Student: The target is a response regulator from Bacteroidota, possibly a single domain of it: MMKQILLIDDDAIINYLHSHILRSKFPTIPIIVFENGLKALEYLNNNGTFSYLIFLDINMPIMSGWEFLEAVSTENTDLDLQIHLVTSSIDPADKLKAKQYPLVFSYLVKPLRVKDLTHLPHL

The starting antibody Fv, with its heavy chain (HC) and light chain (LC) each numbered sequentially, is: VH: EVQLVESGGGLVQPGGSLRLSCAASGFTLSDLYMHWVRQAPGKGLEWVASILAGMGTTYYADSVKGRFTISADTSKNTAYLQMNSLRAEDTAVYYCARDPDEDETYFGKNFAYWGQGTLVTVSS VL: DIQMTQSPSSLSASVGDRVTITCRASQSIGSLLAWYQQKPGKAPKLLIYSDDILQSGVPSRFSGSRSGTDFTLTISSLQPEDFATYYCQQYSGNSYPYTFGQGTKVEIK

Folding the sequences together gives this model.
């Protein structure tokens, strides 16, 4: 199965930093950056032939991370998604909310570190 | 140490009801998933129901929807399975199980901890 | 629902044999598969998660691998204590995250 990494964050500096860290761990997997959830959702709807490892920000304009999660969780699709939230929020209520989504596999506080990638499933 | 102890199994007639309990110790039953998995005699494992304790989010297998209700009482550190309208095919050993470590970062989704099980027999 | 098809349903082998058990997912699940061992009268025991990571305390003769939607549990040198039934389990689905294979009974000749 062909694999892709999606970075979904409206902060260009964060996307640059996270791209570097992810390339060090996954040097052969394409990384595609989206500045909002709506663009990422449109991409998935038109290009759903891969296994997707998604790093998703919560607070974004246009379509929030929560709205993106609802959209992908309710669509009747065969997409292979593994979602890791990457957020500035340390509110315990946000982590508990994230646990309600079976597609979400972790709750990571920005910025990503190399150590945060050691527990990810093999790709 | 994490321990899960099931109770409440027994013999019941078709159409009857039974309530199973899963008493937890060695951890606080809050903000994590608890599960019921059953095994009919001589058969394989079948997931039955799950609950996110604290939030009350629940999931059920199609075979039990509308008949079984999973719940949790965090003050008693106990999960429950209310089984109504029981059928012969519900005859099984019922296990409670917990996800792996409630790590603050990673959400495990496999059954790292199991109880010893309680037998439910549905027979005339 | 994601269906897990496990094969063989049973096998017989001698102590020291290499044993392989296969599990096929009806759709892509990535590496989100666990293997369990269950001995008669006991609860299942987690052996492997994330398709190839050994649970703590599990002997190194056990290993897991994946090719696409096909997953393999291997016992490199079968021991008498490995007489058991083995189950795979996927945890990738949205509505039913926990689907098991039907099991493989390993009998010692």
């Amino acid at each position: 199965m062909m694999k892709q990494i999606l970075l979904i964050d409206d902060d260009a500096i964060i996307n640059y930093l996270h791209s570097h860290i992810l390339r060090s761990k996954f040097p052969t997997i394409p990384i595609i950056v989206f500045e909002n959830g709506l663009k990422a959702l449109e991409y998935l709807n038109n290009n759903g032939t891969f296994s997707y490892l998604i790093f998703l920000d919560i607070n974004m304009p246009i379509m929030s991370g929560w709205e993106f999660l609802e959209a992908v969780s309710t669509e009747n699709t065969d997409l292979d998604l593994q979602i890791h939230l990457v957020t500035s929020s340390i509110d315990p209520a946000d982590k508990l909310k994230a646990k309600q989504y079976p597609l979400v596999f972790s709750y990571l506080v920005k910025p990503l570190r190399v150590k945060d990638l050691t527990h990810l499933p093999h790709l | 140490e994490v321990q899960l102890v099931e109770s409440g199994g027994g013999l019941v007639q078709p159409g009857g009801s039974l309530r199973l309990s899963c008493a937890a110790s060695g951890f606080t039953l809050s903000d994590l998933y608890m599960h019921w998995v059953r095994q009919a005699p001589g058969k394989g494992l079948e997931w039955v129901a799950s609950i996110l304790a604290g939030m009350g989010t629940t999931y059920y297998a199609d075979s039990v929807k509308g008949r079984f209700t999973i719940s949790a009482d965090t003050s008693k550190n106990t999960a429950y399975l209310q089984m109504n309208s029981l059928r012969a095919e519900d005859t099984a050993v019922y296990y409670c199980a917990r996800d792996p470590d409630e790590d603050e970062t990673y959400f495990g989704k496999n059954f790292a901890y199991w109880g010893q099980g309680t037998l439910v027999t549905v027979s005339s | 629902d994601i269906q897990m098809t496990q094969s063989p349903s049973s096998l017989s082998a001698s102590v020291g044999d290499r044993v392989t058990i296969t599990c096929r997912a009806s759709q892509s699940i990535g590496s989100l598969l666990a293997w369990y061992q269950q001995k008669p009268g006991k609860a299942p025991k987690l052996l492997i998660y994330s398709d190839d990571i050994l649970q703590s305390g599990v002997p190194s003769r056990f290993s897991g691998s994946r090719s696409g939607t096909d997953f393999t549990l291997t016992i490199s040198s079968l021991q008498p204590e490995d007489f058991a039934t083995y189950y795979c389990q996927q945890y990738s689905g949205n509505s039913y995250p926990y689907t098991f294979g039907q099991g493989t009974k390993v009998e010692i000749k």

All structures and binding outcomes here are computed predictions, not laboratory measurements.

What does HC p.Tyr33Val/p.Phe107Val do?

Tutor: HC Tyr33 hydrogen-bonds to the backbone of target Lys99. HC Phe107 lies against target Lys95, Ala98, Lys99 and Val104 through Tyr107, pairing backbones with Phe105. The mutant is predicted to be harmful and has no reliable pose. Valine may be too small at one or both sites.

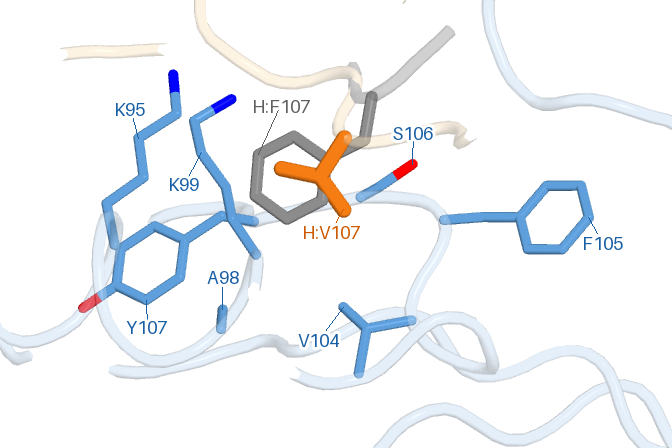
HC p.Phe107Val (old side chain gray, new orange) beside target Lys95, Lys99 and Phe105 (blue). Throughout, dashed lines are the polar contacts of just the one model drawn; the text goes by what most predictions agree on, which may be fewer bonds.

Student: And HC p.Leu52Glu?

Tutor: Leu52, in CDR-H2, rests against target Lys99 and Gln100. Glutamate is expected to reduce affinity. Its placement is uncertain, but this spot probably prefers nonpolar contact, despite the nearby lysine.

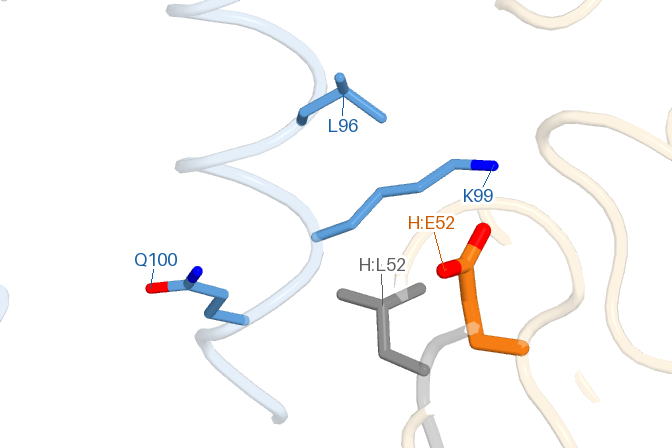
HC p.Leu52Glu with target Leu96, Lys99 and Gln100.

Student: What about HC p.Leu52Ile/p.Tyr59Glu?

Tutor: Besides replacing that leucine, it removes a tyrosine that hydrogen-bonds to the backbone of target Gln100. The pair is predicted to be harmful. Without a dependable pose, neither mutation can be singled out.

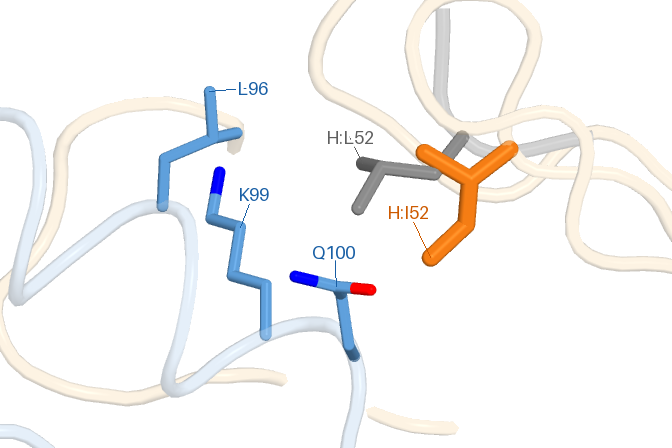
HC p.Leu52Ile with target Leu96, Lys99 and Gln100.

Student: How does HC p.Tyr33Glu/p.Met55Phe fare?

Tutor: HC Tyr33 bonds to target Lys99, while HC Met55 touches target Leu96 and Gln100. Affinity is expected to fall, and the binding geometry is unresolved. Losing the ring at 33 or stiffening the side chain at 55 could be responsible.

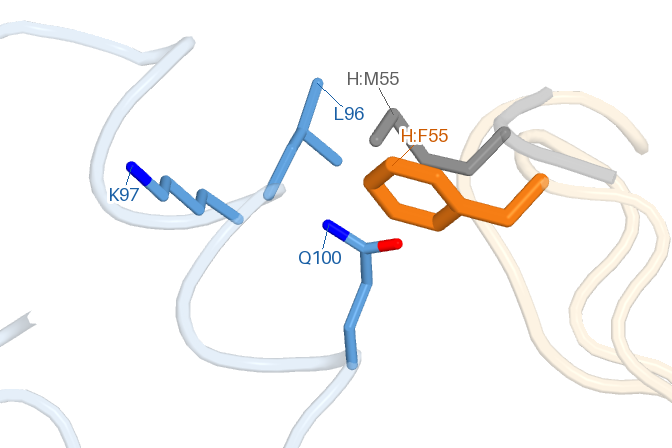
HC p.Met55Phe with target Leu96, Lys97 and Gln100.

Student: Consider HC p.Glu104Trp with LC p.Ser31Leu.

Tutor: The glutamate's backbone hydrogen-bonds to target Lys95, and the serine bonds to the backbone of target His122. This mutant is predicted to be very harmful. No trustworthy pose emerges, though bulky hydrophobic groups plausibly suit one or both polar sites poorly.

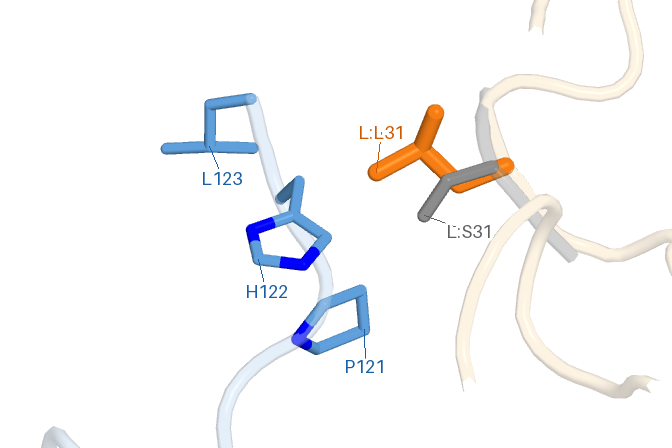
LC p.Ser31Leu, laid onto the parent's pose, near target Pro121, His122 and Leu123.

Student: What happens with HC p.Phe107Leu and LC p.Ser28Gly?

Tutor: The phenylalanine covers the patch around target Phe105, and the serine hydrogen-bonds to target Asp80. Together the mutations are predicted to be harmless, with no gain, so the parent sequence stays. Leucine keeps the backbone pairing and most of the packing. LC Gly28 only grazes the target, but LC Gly30 gains a backbone bond to target Asp80, perhaps compensating.

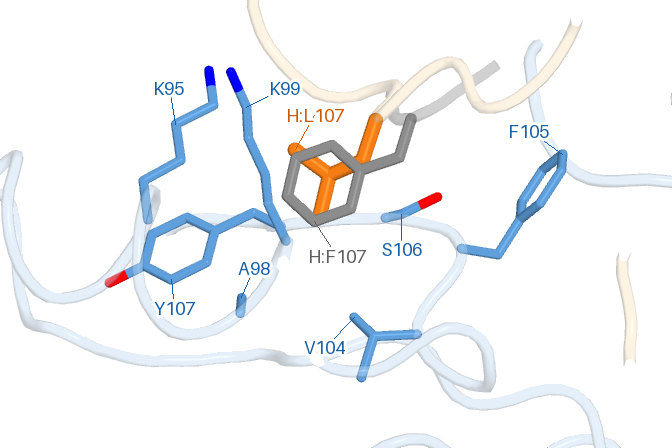
HC p.Phe107Leu with target Lys95, Lys99, Phe105 and Tyr107.

Student: And HC p.Asp31Thr/p.Leu52Ile?

Tutor: HC Asp31 touches target Leu96 and bonds through its backbone to Lys99, which HC Leu52 also contacts. The combination is expected to reduce affinity and cannot be placed reliably. Both mutants carrying Ile52 fall behind, hinting that its branching fits poorly, although neither isolates it.

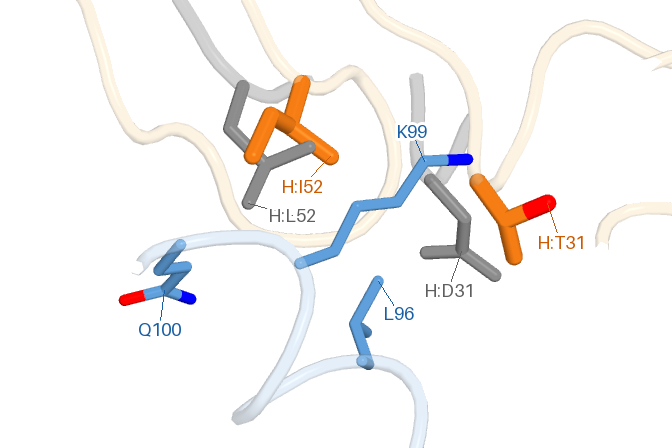
HC p.Asp31Thr/p.Leu52Ile with target Leu96, Lys99 and Gln100.

Student: What of HC p.Tyr33Ser/p.Leu52Tyr?

Tutor: Both original residues meet the target helix at Lys99. Replacing them is predicted to be harmful, leaving the pose uncertain. Serine may be too short to reach, or tyrosine too large for the leucine's place.

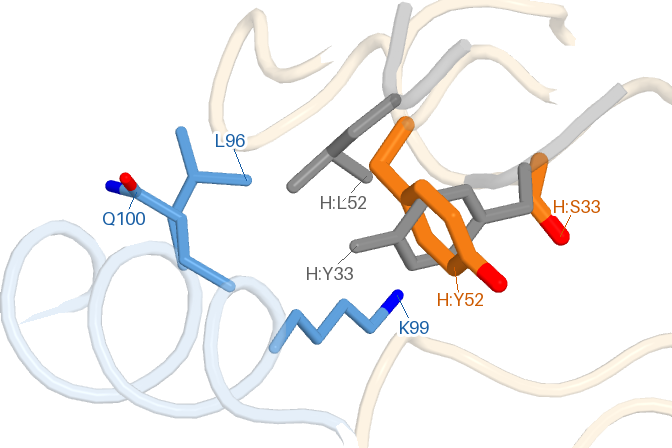
HC p.Tyr33Ser/p.Leu52Tyr, laid onto the parent's pose, near target Leu96, Lys99 and Gln100.

Student: How about HC p.Tyr33Trp with LC p.Ile29Leu?

Tutor: The tyrosine makes that backbone bond to target Lys99, whereas the isoleucine scarcely reaches target Asp80. This mutant is expected to enhance affinity greatly and becomes the parent sequence. Tryptophan keeps the bond, and leucine contacts target Asp78. Elsewhere, LC Leu32 meets target Pro121 and LC Tyr91 bonds to the backbone of target Pro102, while HC Tyr106 loses some contacts. A large ring able to donate a hydrogen bond seems to suit HC 33, but the two mutations share the credit.

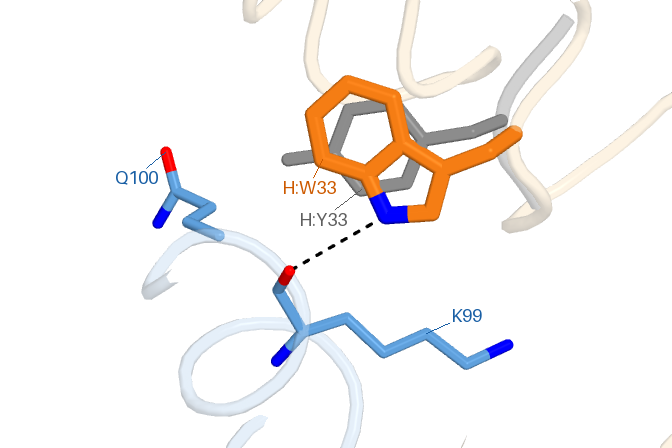
HC p.Tyr33Trp with target Lys99 and Gln100.

Student: What does LC p.Gly30Ser do?

Tutor: In the new parent, this CDR-L1 glycine bonds through its backbone to target Asp80. Serine is predicted to be helpful and is carried forward. It preserves the bond and adds contact with target Gln82, so a small polar side chain probably fills unused space.

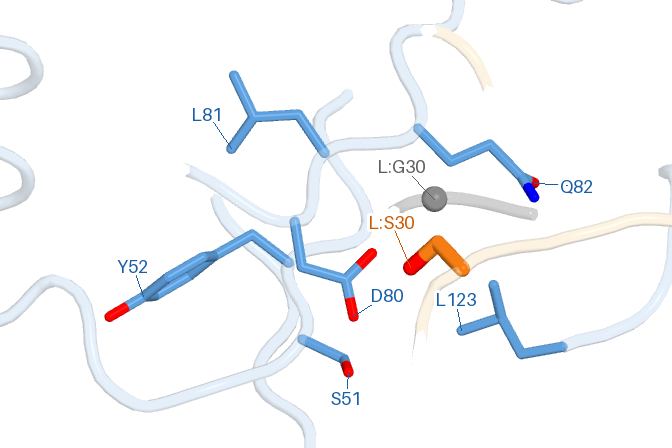
LC p.Gly30Ser with target Asp80, Leu81 and Gln82.

Student: And HC p.Leu52Tyr/p.Lys109Val?

Tutor: HC Leu52 now touches target Leu96, Lys99 and Gln100. HC Lys109 bonds to the backbone of target Val104 and lies against Phe105. Reduced affinity is expected. Tyrosine retains the packing and adds a bond to the backbone of target Leu96, but valine makes no lasting contact, and the salt bridge from HC Glu102 to target Lys99 disappears. Losing lysine's reach may outweigh the new bond.

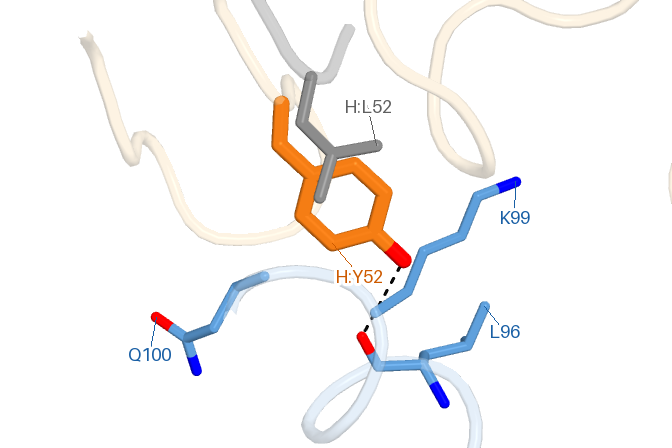
HC p.Leu52Tyr with target Leu96, Lys99 and Gln100.

Student: What about HC p.Tyr106Phe with LC p.Ser30Asp?

Tutor: The tyrosine touches target Ser106 and His119 and bonds to the backbones of Asp116 and His119. The serine contacts target Asp80 and Gln82. The mutant is predicted to be harmless but no better, and is not kept. Phenylalanine trades those bonds for packing against target Phe105 and Pro121. Aspartate keeps the backbone bond to target Asp80 while bringing like charges together. Gains and losses may cancel.

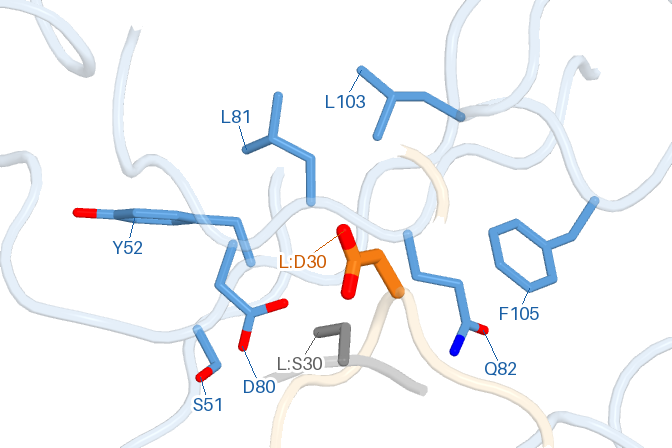
LC p.Ser30Asp with target Asp80, Gln82 and Phe105.

Student: How does HC p.Tyr106Thr/p.Phe107Ile compare?

Tutor: These CDR-H3 rings together span the target from Lys95 across Phe105 to His119. Affinity is expected to stay about the same, so the parent sequence stands. Threonine makes only glancing contact, and isoleucine covers less surface but still pairs backbones with target Phe105. That pairing may matter more than either ring.

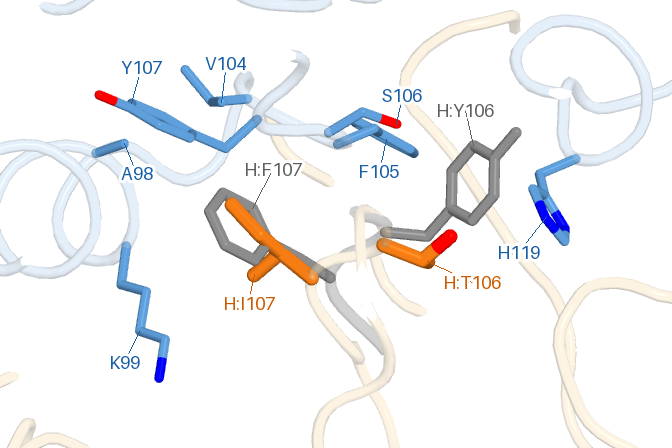
HC p.Tyr106Thr/p.Phe107Ile with target Lys99, Phe105, Ser106 and His119.

Student: And HC p.Asp31Thr with LC p.Asp51Glu?

Tutor: HC Asp31 contacts target Leu96 and Lys99, while LC Asp51 hardly reaches target His122. The pair is predicted to be helpful and gives the new parent sequence. Threonine keeps the backbone bond to target Lys99 but leaves Leu96. Glutamate hydrogen-bonds to target His122, probably thanks to its extra length, though its contribution is not isolated.

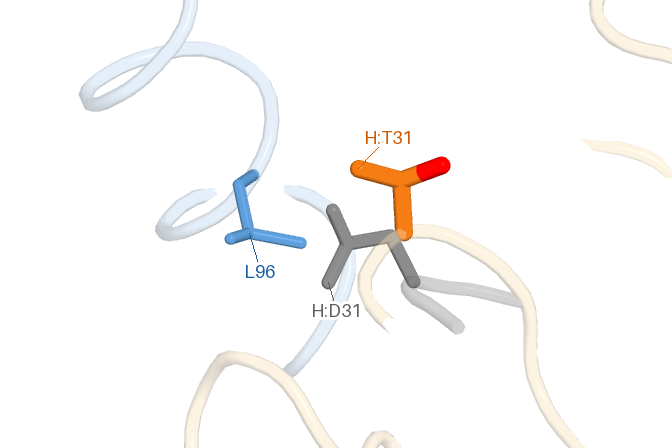
HC p.Asp31Thr beside target Leu96.

Student: What happens with HC p.Met55Arg and LC p.Tyr91Phe?

Tutor: The methionine lies against target Leu96, Lys97 and Gln100. The tyrosine touches target Pro102 and bonds to its backbone. This mutant is expected to reduce affinity. Arginine retains only target Gln100, and phenylalanine contacts target Pro102 and Phe105 but lacks the bonding hydroxyl. Either loss could explain the result.

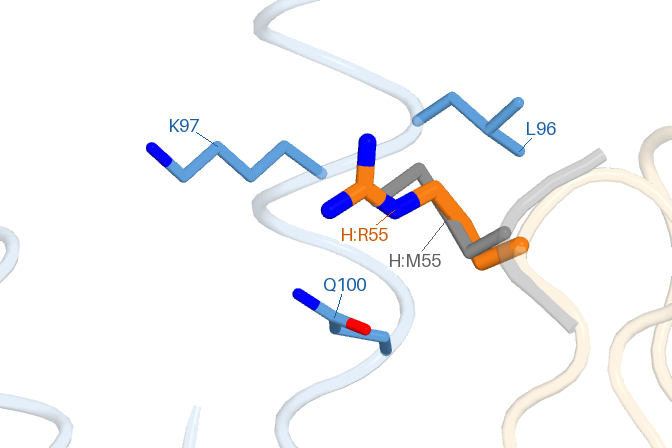
HC p.Met55Arg with target Leu96, Lys97 and Gln100.

Student: Which design comes out best overall?

Tutor: The one combining HC p.Asp31Thr/p.Tyr33Trp with LC p.Ile29Leu/p.Gly30Ser/p.Asp51Glu. It has a confidently modelled interface and is expected to enhance affinity greatly over the start.

Its sequence is: VH: EVQLVESGGGLVQPGGSLRLSCAASGFTLSTLWMHWVRQAPGKGLEWVASILAGMGTTYYADSVKGRFTISADTSKNTAYLQMNSLRAEDTAVYYCARDPDEDETYFGKNFAYWGQGTLVTVSS VL: DIQMTQSPSSLSASVGDRVTITCRASQSLSSLLAWYQQKPGKAPKLLIYSEDILQSGVPSRFSGSRSGTDFTLTISSLQPEDFATYYCQQYSGNSYPYTFGQGTKVEIK

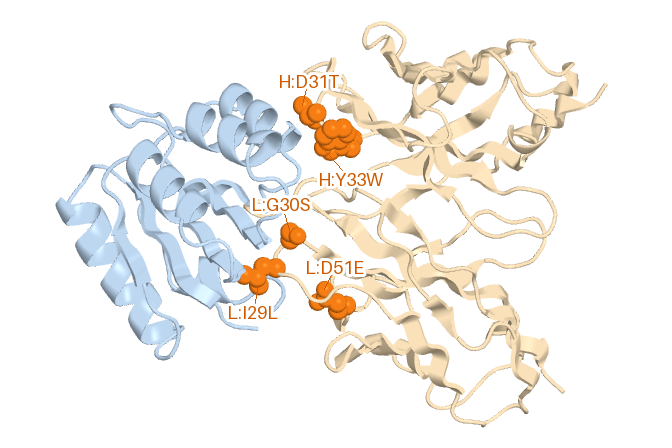
The final complex, with the target pale blue, the binder pale orange and the mutated side chains as orange spheres.

Student: What does this target want from a binder?

Tutor: Against the target helix from Leu96 to Gln100, the predictions favor tryptophan at HC 33, leucine at HC 52 and flexible methionine at HC 55. Along the stretch from target Val104 to Tyr107, they favor backbone pairing by HC 105 and 107, a leucine, isoleucine or phenylalanine at HC 107, and a long lysine at HC 109. HC 106 is more tolerant.

Around target Asp80 and Gln82, they favor LC Leu29 and a small polar residue at LC 30. Hydrogen-bonding groups are preferred at LC 31 and 51, facing target His122, and at LC 91, facing target Pro102.

The predictions argue against glutamate at HC 52. Less certainly, since the mutations come in pairs, they also discourage small or acidic residues at HC 33, isoleucine or tyrosine at HC 52, arginine or phenylalanine at HC 55, and bulky hydrophobic groups at HC 104 and LC 31.